# Swapping side chains on a minibinder for ribosome hibernation promoting factor

The binder covered a face of β-strands on ribosome hibernation promoting factor from Ectothiorhodospiraceae. This surface mixed hydrophobic and aromatic side chains with charges of both signs. The binder, a 68-residue miniprotein, met it mainly through the first and third of its helices.

Target sequence: MHINLTGRHVDISPGLKSFVMQKLERVVRHFDQITNMHVIVSAEKQSHRAEATWHVAGADMFAEASHPDLRGAITVLIDRIDGQVRKHKDKKSDHDRTKVDNLALREKADRQADESEREVEDDA

Starting binder sequence: DRSAYEIALAQYEFMRQYYDRVKRRGGDTREIERVLRELASAMKSGDERELDRAAAAYRRYMRRHLLQ

Predicted structure:
Amino acid sequence: MHINLTGRHVDISPGLKSFVMQKLERVVRHFDQITNMHVIVSAEKQSHRAEATWHVAGADMFAEASHPDLRGAITVLIDRIDGQVRKHKDKKSDHDRTKVDNLALREKADRQADESEREVEDDA
Amino acid sequence: DRSAYEIALAQYEFMRQYYDRVKRRGGDTREIERVLRELASAMKSGDERELDRAAAAYRRYMRRHLLQ
């Protein structure tokens, strides 16, 4: 997996990169579809902000976190990424079942459009 | 300050990929285009306030559309 890590008012040291990579690797090893992730960290007067974006099949995703500490913000962010990745896996299982059902409904709607236009609106 | 620019660039890079994926599936790209234009304009100017404003617009878009 490739991580693009960008900082505002935060030094992006090799140690920080290693910390982020190590934490993220534990999350993403269950989901080999995640090949790239953009992570942005910023320091503010009283807090740090972290945000991430990534793509999996069928979804673009976003997470963010704030914490007084930089490592705290990253830890909360990674917990939220983990939660969204797990939630997406559950939705993908449900979506695959729903996709089969929706394909059948789409085929029926296409046939009804050929027969009568007044019935198409009920299928959409 | 280059860090505001680099954040806008990272956001822009993801948003370009997101734009392409939404466009390929026939989705509405109008709001995405607006955010991309704001990021691009801010990067061209190099003005820190414009860059911070564009980053905030990006985050508002992401919260509205990608968190749920």

All structures and binding effects described here were computed, not measured. Each trial made several swaps in the binder and was compared with the best design so far.

## Trial 1: Phe14→Ser, Arg59→Trp, Met62→Val

Binder Phe14 had rested against target His38, Thr53, Trp54 and Asp60. Arg59 had lain beside target Glu51 and the like-charged Arg49, and Met62 against target Phe62. With these swaps introduced, predicted affinity fell sharply.

The variant could not be placed reliably on the target. Losing the broad ring of Phe14 was a plausible cause, though the other swaps could have contributed. The starting design was kept.

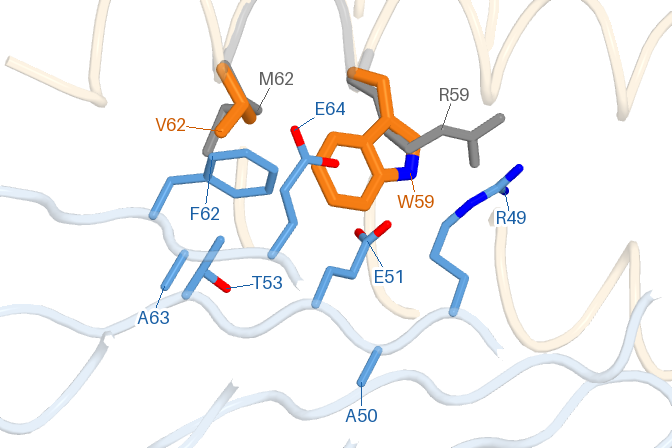
Arg59→Trp and Met62→Val are overlaid on the earlier pose near target Arg49, Glu51 and Phe62, with old side chains gray, new ones orange and target residues blue. Dashes in these pictures mark polar contacts in a single prediction; some don't hold up in repeat predictions, and the text doesn't count them.

## Trial 2: Ala4→Ser, Glu6→Tyr, Arg63→Met

Binder Ala4 had touched target Arg8, Glu6 had grazed target Thr6, and Arg63 had formed a salt bridge with target Glu64. Under these swaps, modelled binding was much worse.

Ser4 hydrogen-bonded to target Arg8, but binder Ser3 stopped doing so. Tyr6 found no lasting partner, and Met63 only brushed target Phe62 and Glu64. Leaving Glu64 without a polar partner may have been part of the cost. The swaps were dropped.

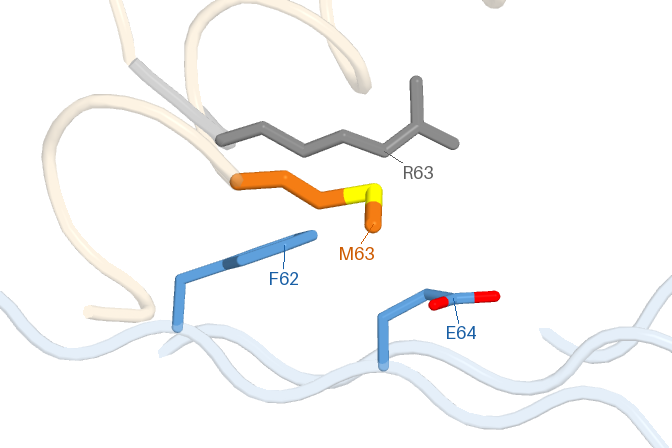
Arg63→Met is shown with target Phe62 and Glu64.

## Trial 3: Tyr18→Val, Leu66→Gly

Binder Tyr18 had leaned on target Asp60, while Leu66 had covered target Asp60, Met61 and Phe62. The predicted change in binding was a plain decrease.

The binder shifted. Val18 still met target Asp60, but Gly66 hardly reached it, and binder Leu67 lost target Phe62. Glycine offers no hydrophobic side chain and tends to loosen helices, which probably outweighed the contacts gained elsewhere. Neither swap was kept.

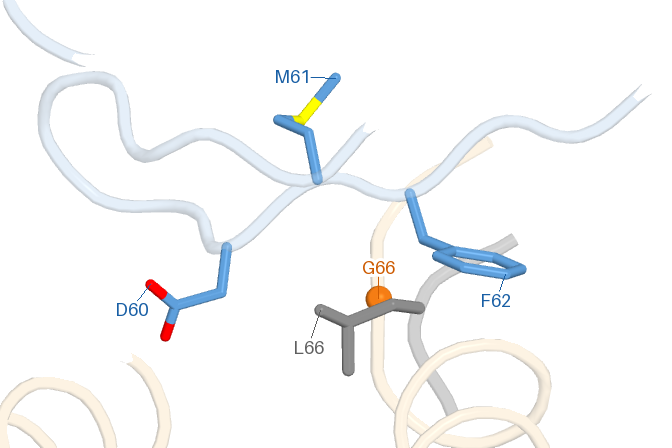
Leu66→Gly is shown with target Asp60, Met61 and Phe62.

## Trial 4: Gln17→Val, Tyr18→His, Ala56→Glu

Binder Gln17 and Ala56 had made no persistent contact, and Tyr18 had rested against target Asp60. For this set, predicted binding improved.

In a shifted pose, Val17 settled against target His55, and His18 both touched and hydrogen-bonded to target Asp60. Glu56 had no steady partner. Binder Phe14 traded target Trp54 for His55. A small hydrophobic group against a ring and a donor beside a carboxylate could each have helped. All three swaps were carried forward.

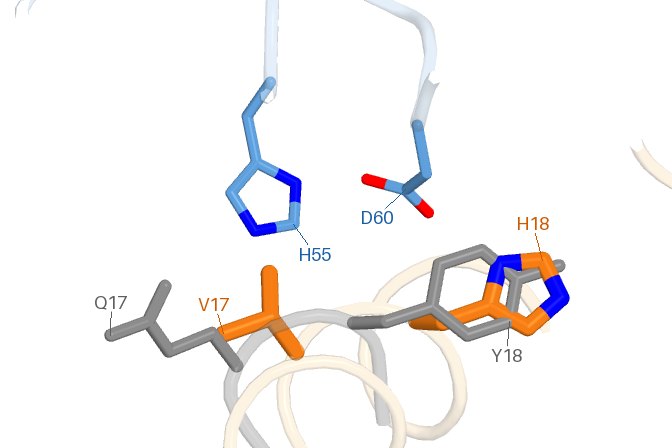
Tyr18→His and Gln17→Val are shown with target His55 and Asp60.

## Trial 5: Met62→Glu, Leu66→Phe

Binder Met62 and Leu66 had both touched target Phe62, and Leu66 had also reached target Asp60. With the pair introduced, computed affinity fell steeply.

No dependable bound arrangement emerged. Glutamate may have placed a charge against a hydrophobic ring, or the larger phenylalanine may have crowded the site. The trial 4 design was retained.

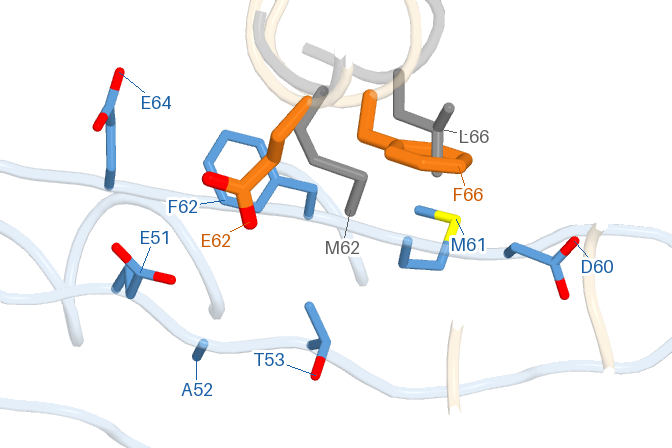
Met62→Glu and Leu66→Phe are overlaid on the earlier pose near target Asp60, Met61 and Phe62.

## Trial 6: Ile7→Ser, Glu48→Pro

Binder Ile7 had spanned target Thr6, Arg8 and Ile40, and Glu48 had formed a salt bridge with target Arg8. Under these swaps, predicted binding was worse.

Ser7 kept only target Ile40, Pro48 held no contact, and binder Ser3 lost its hydrogen bond to target Arg8. Stripping partners from that arginine was the likely problem, and proline may also have disturbed the third helix. Both swaps were discarded.

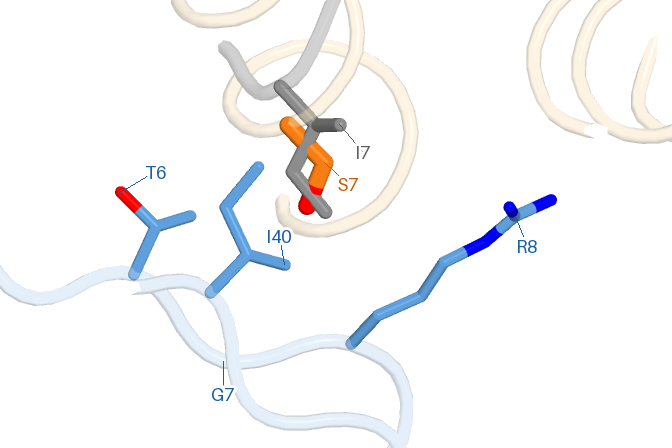
Ile7→Ser is shown with target Thr6, Gly7, Arg8 and Ile40.

## Trial 7: Tyr58→Phe, Met62→Ala

Binder Tyr58 had only skimmed target Glu51 and Thr53, while Met62 had lain against target Phe62. The modelled change in binding was an increase.

Phe58 nestled against target Thr53 and Phe62, and Ala62 still touched that ring. Binder Phe14 gained target Met61, while Leu66 lost target Asp60. Removing a hydroxyl and shortening a neighbour may together have allowed a closer hydrophobic fit. This variant became the best design so far.

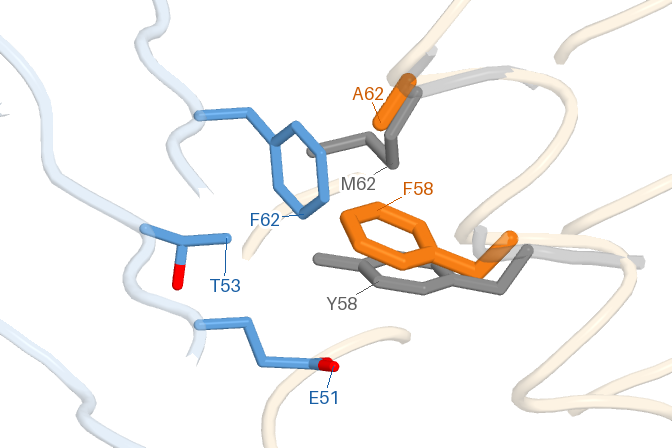
Tyr58→Phe and Met62→Ala are shown with target Glu51, Thr53 and Phe62.

## Trial 8: Asp1→Asn, Glu56→Arg

Binder Asp1 had formed a salt bridge with target Arg8, and Glu56 had by now acquired one with target Arg49. As for these swaps, predicted binding was essentially unaffected.

Asn1 only grazed target Arg8, and Arg56 made no stable contact. Both bridges seemed dispensable, perhaps because water competes well for exposed charges. The swaps were not adopted.

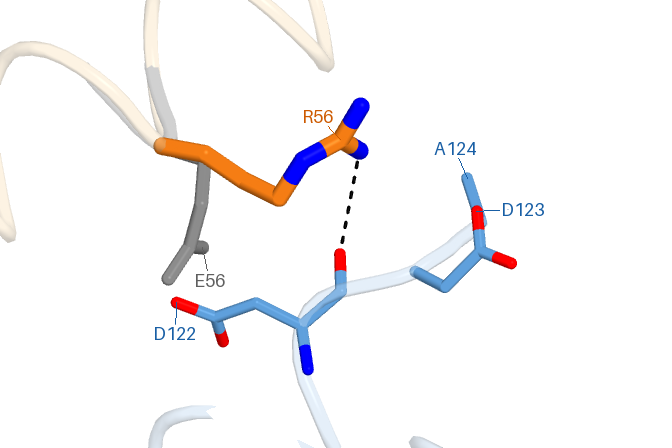
Glu56→Arg is shown with target Asp122, Asp123 and Ala124, the old binder overlaid on the new pose.

## Trial 9: Asp1→Tyr, Arg59→Tyr, Leu67→Val

Binder Asp1 had paired with target Arg8, and Leu67 had touched target Phe62. Arg59 had formed a salt bridge with target Glu51, close to target Arg49. With these swaps introduced, predicted affinity dropped far.

Tyr1 scarcely met target Arg8, and Val67 kept target Phe62. Tyr59 hydrogen-bonded to target Arg49 and Glu51 and also reached Phe62. Salt bridges were lost, but the contacts did not explain so large a fall. The trial 7 design stood.

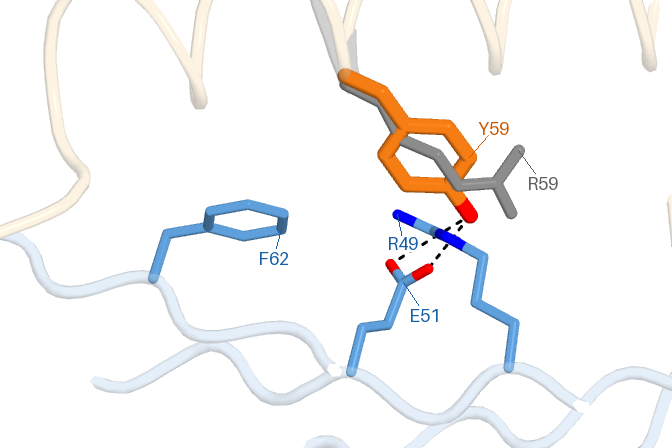
Arg59→Tyr is shown with target Arg49, Glu51 and Phe62.

## Trial 10: Asp52→His, Leu66→Asp

Binder Asp52 had formed a salt bridge with target Arg8, and Leu66 had rested against target Phe62. Under this pair, computed binding was worse.

The pose moved. His52 hydrogen-bonded to target Arg8, but binder Ser3 no longer did. Asp66 made no lasting contact, and binder Leu67 left target Phe62. Both a charge pair and hydrophobic cover were lost, and either could have accounted for the decline. Neither swap was kept.

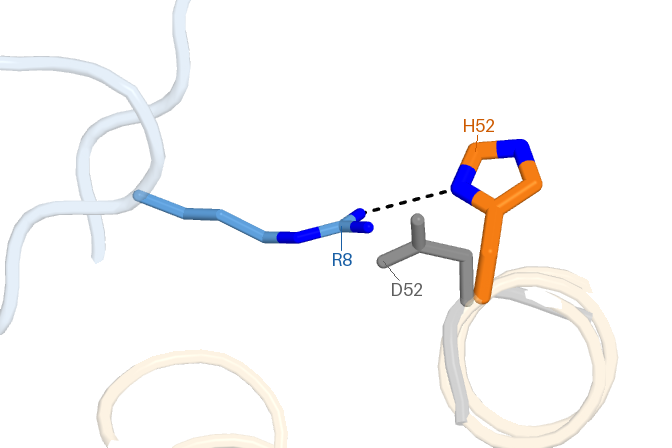
Asp52→His is shown with target Arg8, the old binder overlaid on the new pose.

## Trial 11: Ala4→Gly, Ile7→Asn, Gln11→Asn

Binder Ala4 had brushed target Arg8, and Gln11 had brushed target Glu51. Ile7 had lain across target Thr6, Arg8 and Ile40. The predicted change in binding was negligible.

Gly4 stayed marginal, Asn11 grazed target Ile40, and binder Glu56 lost its salt bridge. Asn7 kept target Ile40 and hydrogen-bonded to target Thr6, which may have offset its lost hydrophobic contact. The best design so far was unchanged.

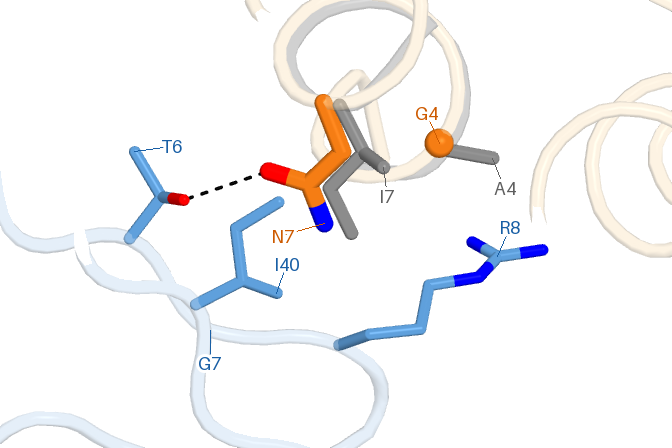
Ile7→Asn and Ala4→Gly are shown with target Thr6, Gly7, Arg8 and Ile40.

## Trial 12: Asp52→Met, Arg63→Leu, Gln68→Gly

Binder Asp52 and Arg63 had formed salt bridges with target Arg8 and Glu64, respectively. Gln68 had lightly touched target Met61, Gln84 and Lys87. For this combination, modelled binding suffered.

Met52 lay against target Arg8, Leu63 met target Phe62 and Glu64, and the Gly68 backbone hydrogen-bonded to target Lys87. Binder Ser3 and Glu48 both lost contacts with target Arg8. Nonpolar side chains were probably poor substitutes beside these target charges. The swaps were dropped.

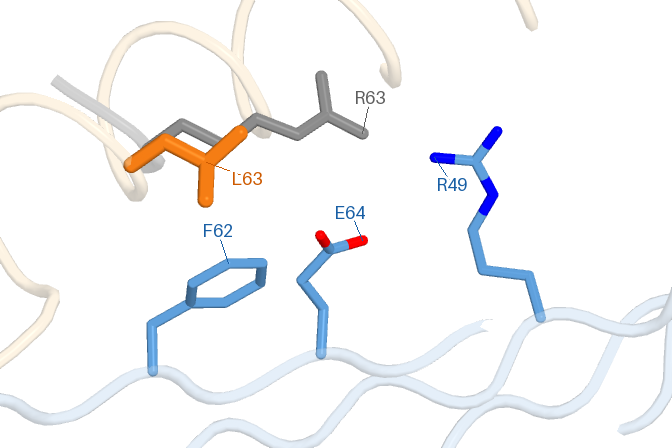
Arg63→Leu is shown with target Arg49, Phe62 and Glu64.

## Trial 13: Gln11→Phe, Val17→Ile, Glu56→Ala

Binder Gln11 had skimmed target Glu51, Val17 had touched target His55, and Glu56 had paired with target Arg49. With these swaps introduced, predicted affinity held steady.

Phe11 reached target Ile40 and Thr53, Ile17 kept target His55, and Ala56 had no regular partner. The added aromatic contact brought no evident net gain, and the variant was set aside.

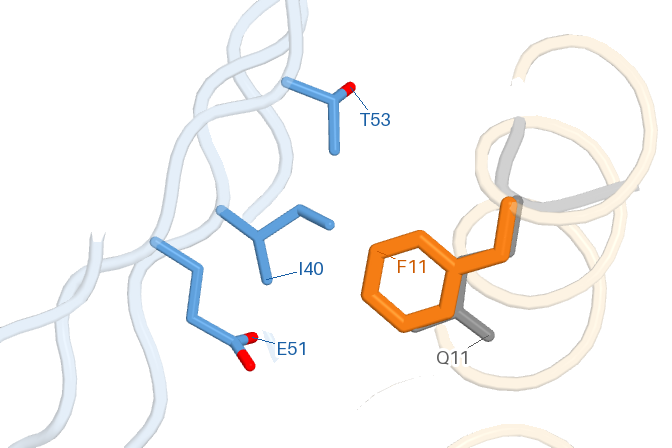
Gln11→Phe is shown with target Ile40, Glu51 and Thr53.

## Trial 14: Val17→Ile, Glu38→Met, Glu56→Ala

Binder Val17 had rested against target His55, and Glu56 had bridged to target Arg49. Glu38, in the binder's second helix, had made no sustained contact. Under these swaps, computed binding was about the same.

Ile17 again met target His55, while Met38 and Ala56 did not engage. Together with trial 13, this suggested that either branched side chain suited position 17 and that Glu56 contributed little. Nothing was carried forward.

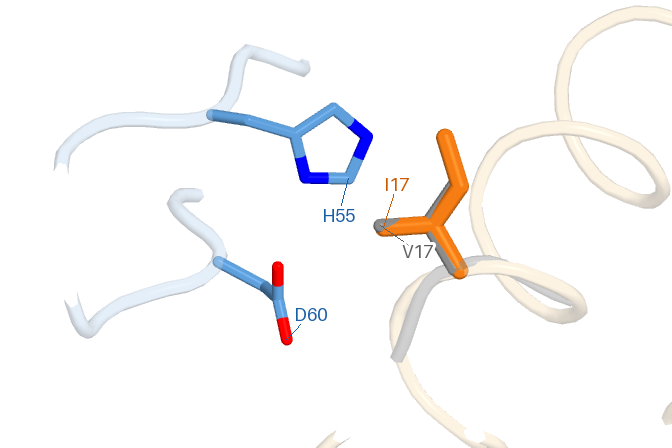
Val17→Ile is shown with target His55 and Asp60.

## Trial 15: Arg63→Ser, Gln68→His

Binder Arg63 had formed a salt bridge with target Glu64, near the like-charged target Arg49. Gln68 had grazed target Met61, Gln84 and Lys87. The predicted change in binding was essentially none.

Ser63 hydrogen-bonded to target Glu64, and His68 remained peripheral. Binder Gln11 gained a hydrogen bond to target Glu51, while Glu56 lost its bridge. A neutral polar partner apparently sufficed for target Glu64. The trial 7 design was retained.

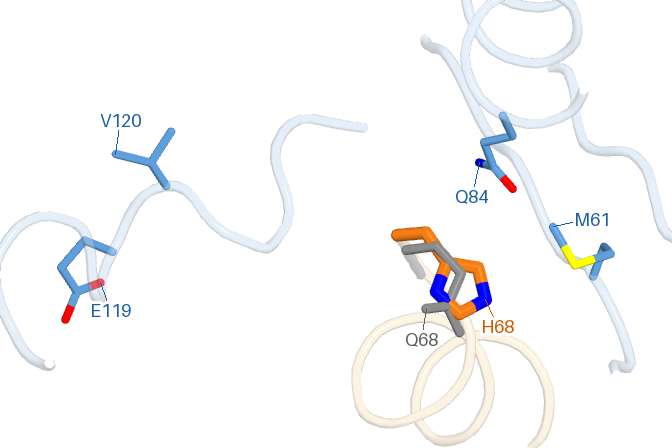
Gln68→His is shown with target Met61, Gln84, Glu119 and Val120.

## Trial 16: His18→Tyr, Asp52→Ser, Glu56→Pro

Binder His18 had hydrogen-bonded to target Asp60, while Asp52 and Glu56 had paired with target Arg8 and Arg49, respectively. As for these swaps, predicted binding declined.

Tyr18 touched target Asp60 without the hydrogen bond, Ser52 hardly reached target Arg8, and Pro56 made no steady contact. Binder Ser3 and Glu48 again lost contacts with target Arg8. Weakened polar pairing or proline within the helix could have been responsible. The swaps were discarded.

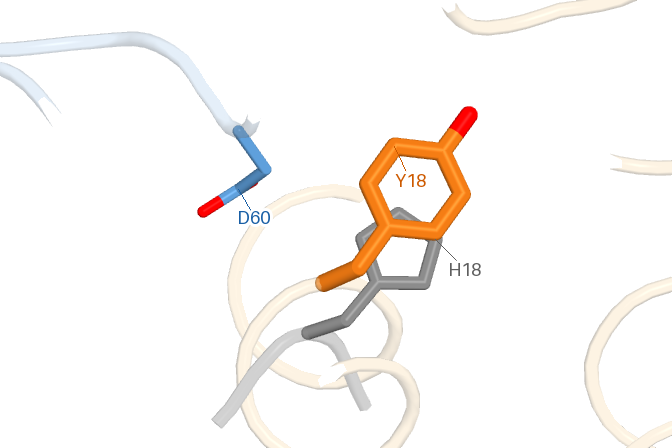
His18→Tyr is shown with target Asp60.

## Trial 17: Phe14→Lys, Arg25→Phe, Arg63→Leu

Binder Phe14 had lain against target Thr53, His55, Asp60 and Met61. Arg25 had hydrogen-bonded to the backbone of target Gly58, and Arg63 had paired with target Glu64. With these swaps introduced, predicted affinity fell sharply.

The binder had no trustworthy placement. As in trial 1, the central ring was gone, a likely cause, although polar partners were removed too. None of the swaps was kept.

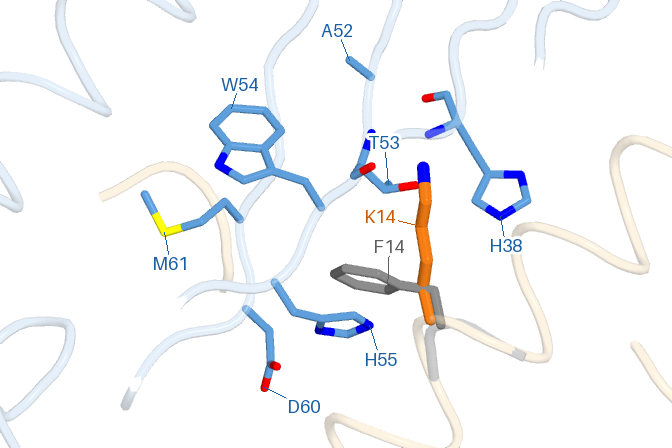
Phe14→Lys is overlaid on the earlier pose near target His38, Thr53, His55, Asp60 and Met61.

## The final design and what the target wanted

The best design overall came from trial 7 and carried Gln17→Val, Tyr18→His, Ala56→Glu, Tyr58→Phe and Met62→Ala. It was predicted to bind far better than the start, with a confidently modelled interface.

Final binder sequence: DRSAYEIALAQYEFMRVHYDRVKRRGGDTREIERVLRELASAMKSGDERELDRAAEAFRRYARRHLLQ

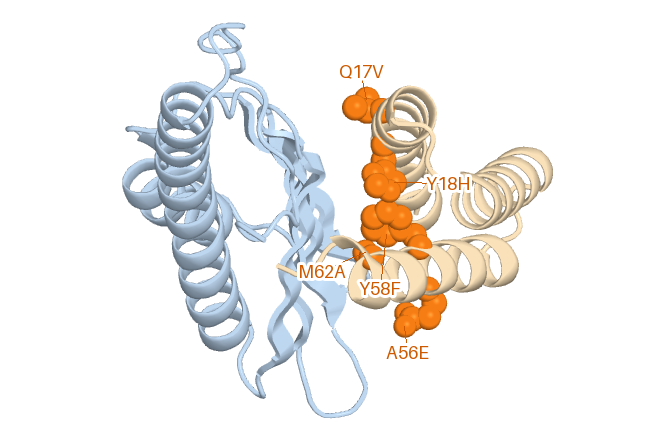
The final complex is shown with the target pale blue, the binder pale orange and side chains that differ from the start as orange spheres.

Because swaps came in groups, the preference at each position remained an inference. The predictions favored a hydrophobic centre, with binder Phe14 over target Thr53, His55 and Met61, and binder Phe58, a small Ala62 and Leu66 around target Phe62. Valine or isoleucine at binder position 17 suited target His55.

Around that centre, the predictions favored polar partners for the target's charges: binder Asp52 and Glu48, supported by Ser3, for target Arg8; His18 for target Asp60; Arg59 for target Glu51; and arginine or serine at position 63 for target Glu64. Binder positions 11, 56 and 68 tolerated several side chains, and positions 1 and 7 accepted asparagine.

The predictions argued against replacing binder Phe14, Asp52 or Leu66, adding acids beside target Phe62, placing hydrophobic residues at binder position 63, and putting proline in the binder's third helix.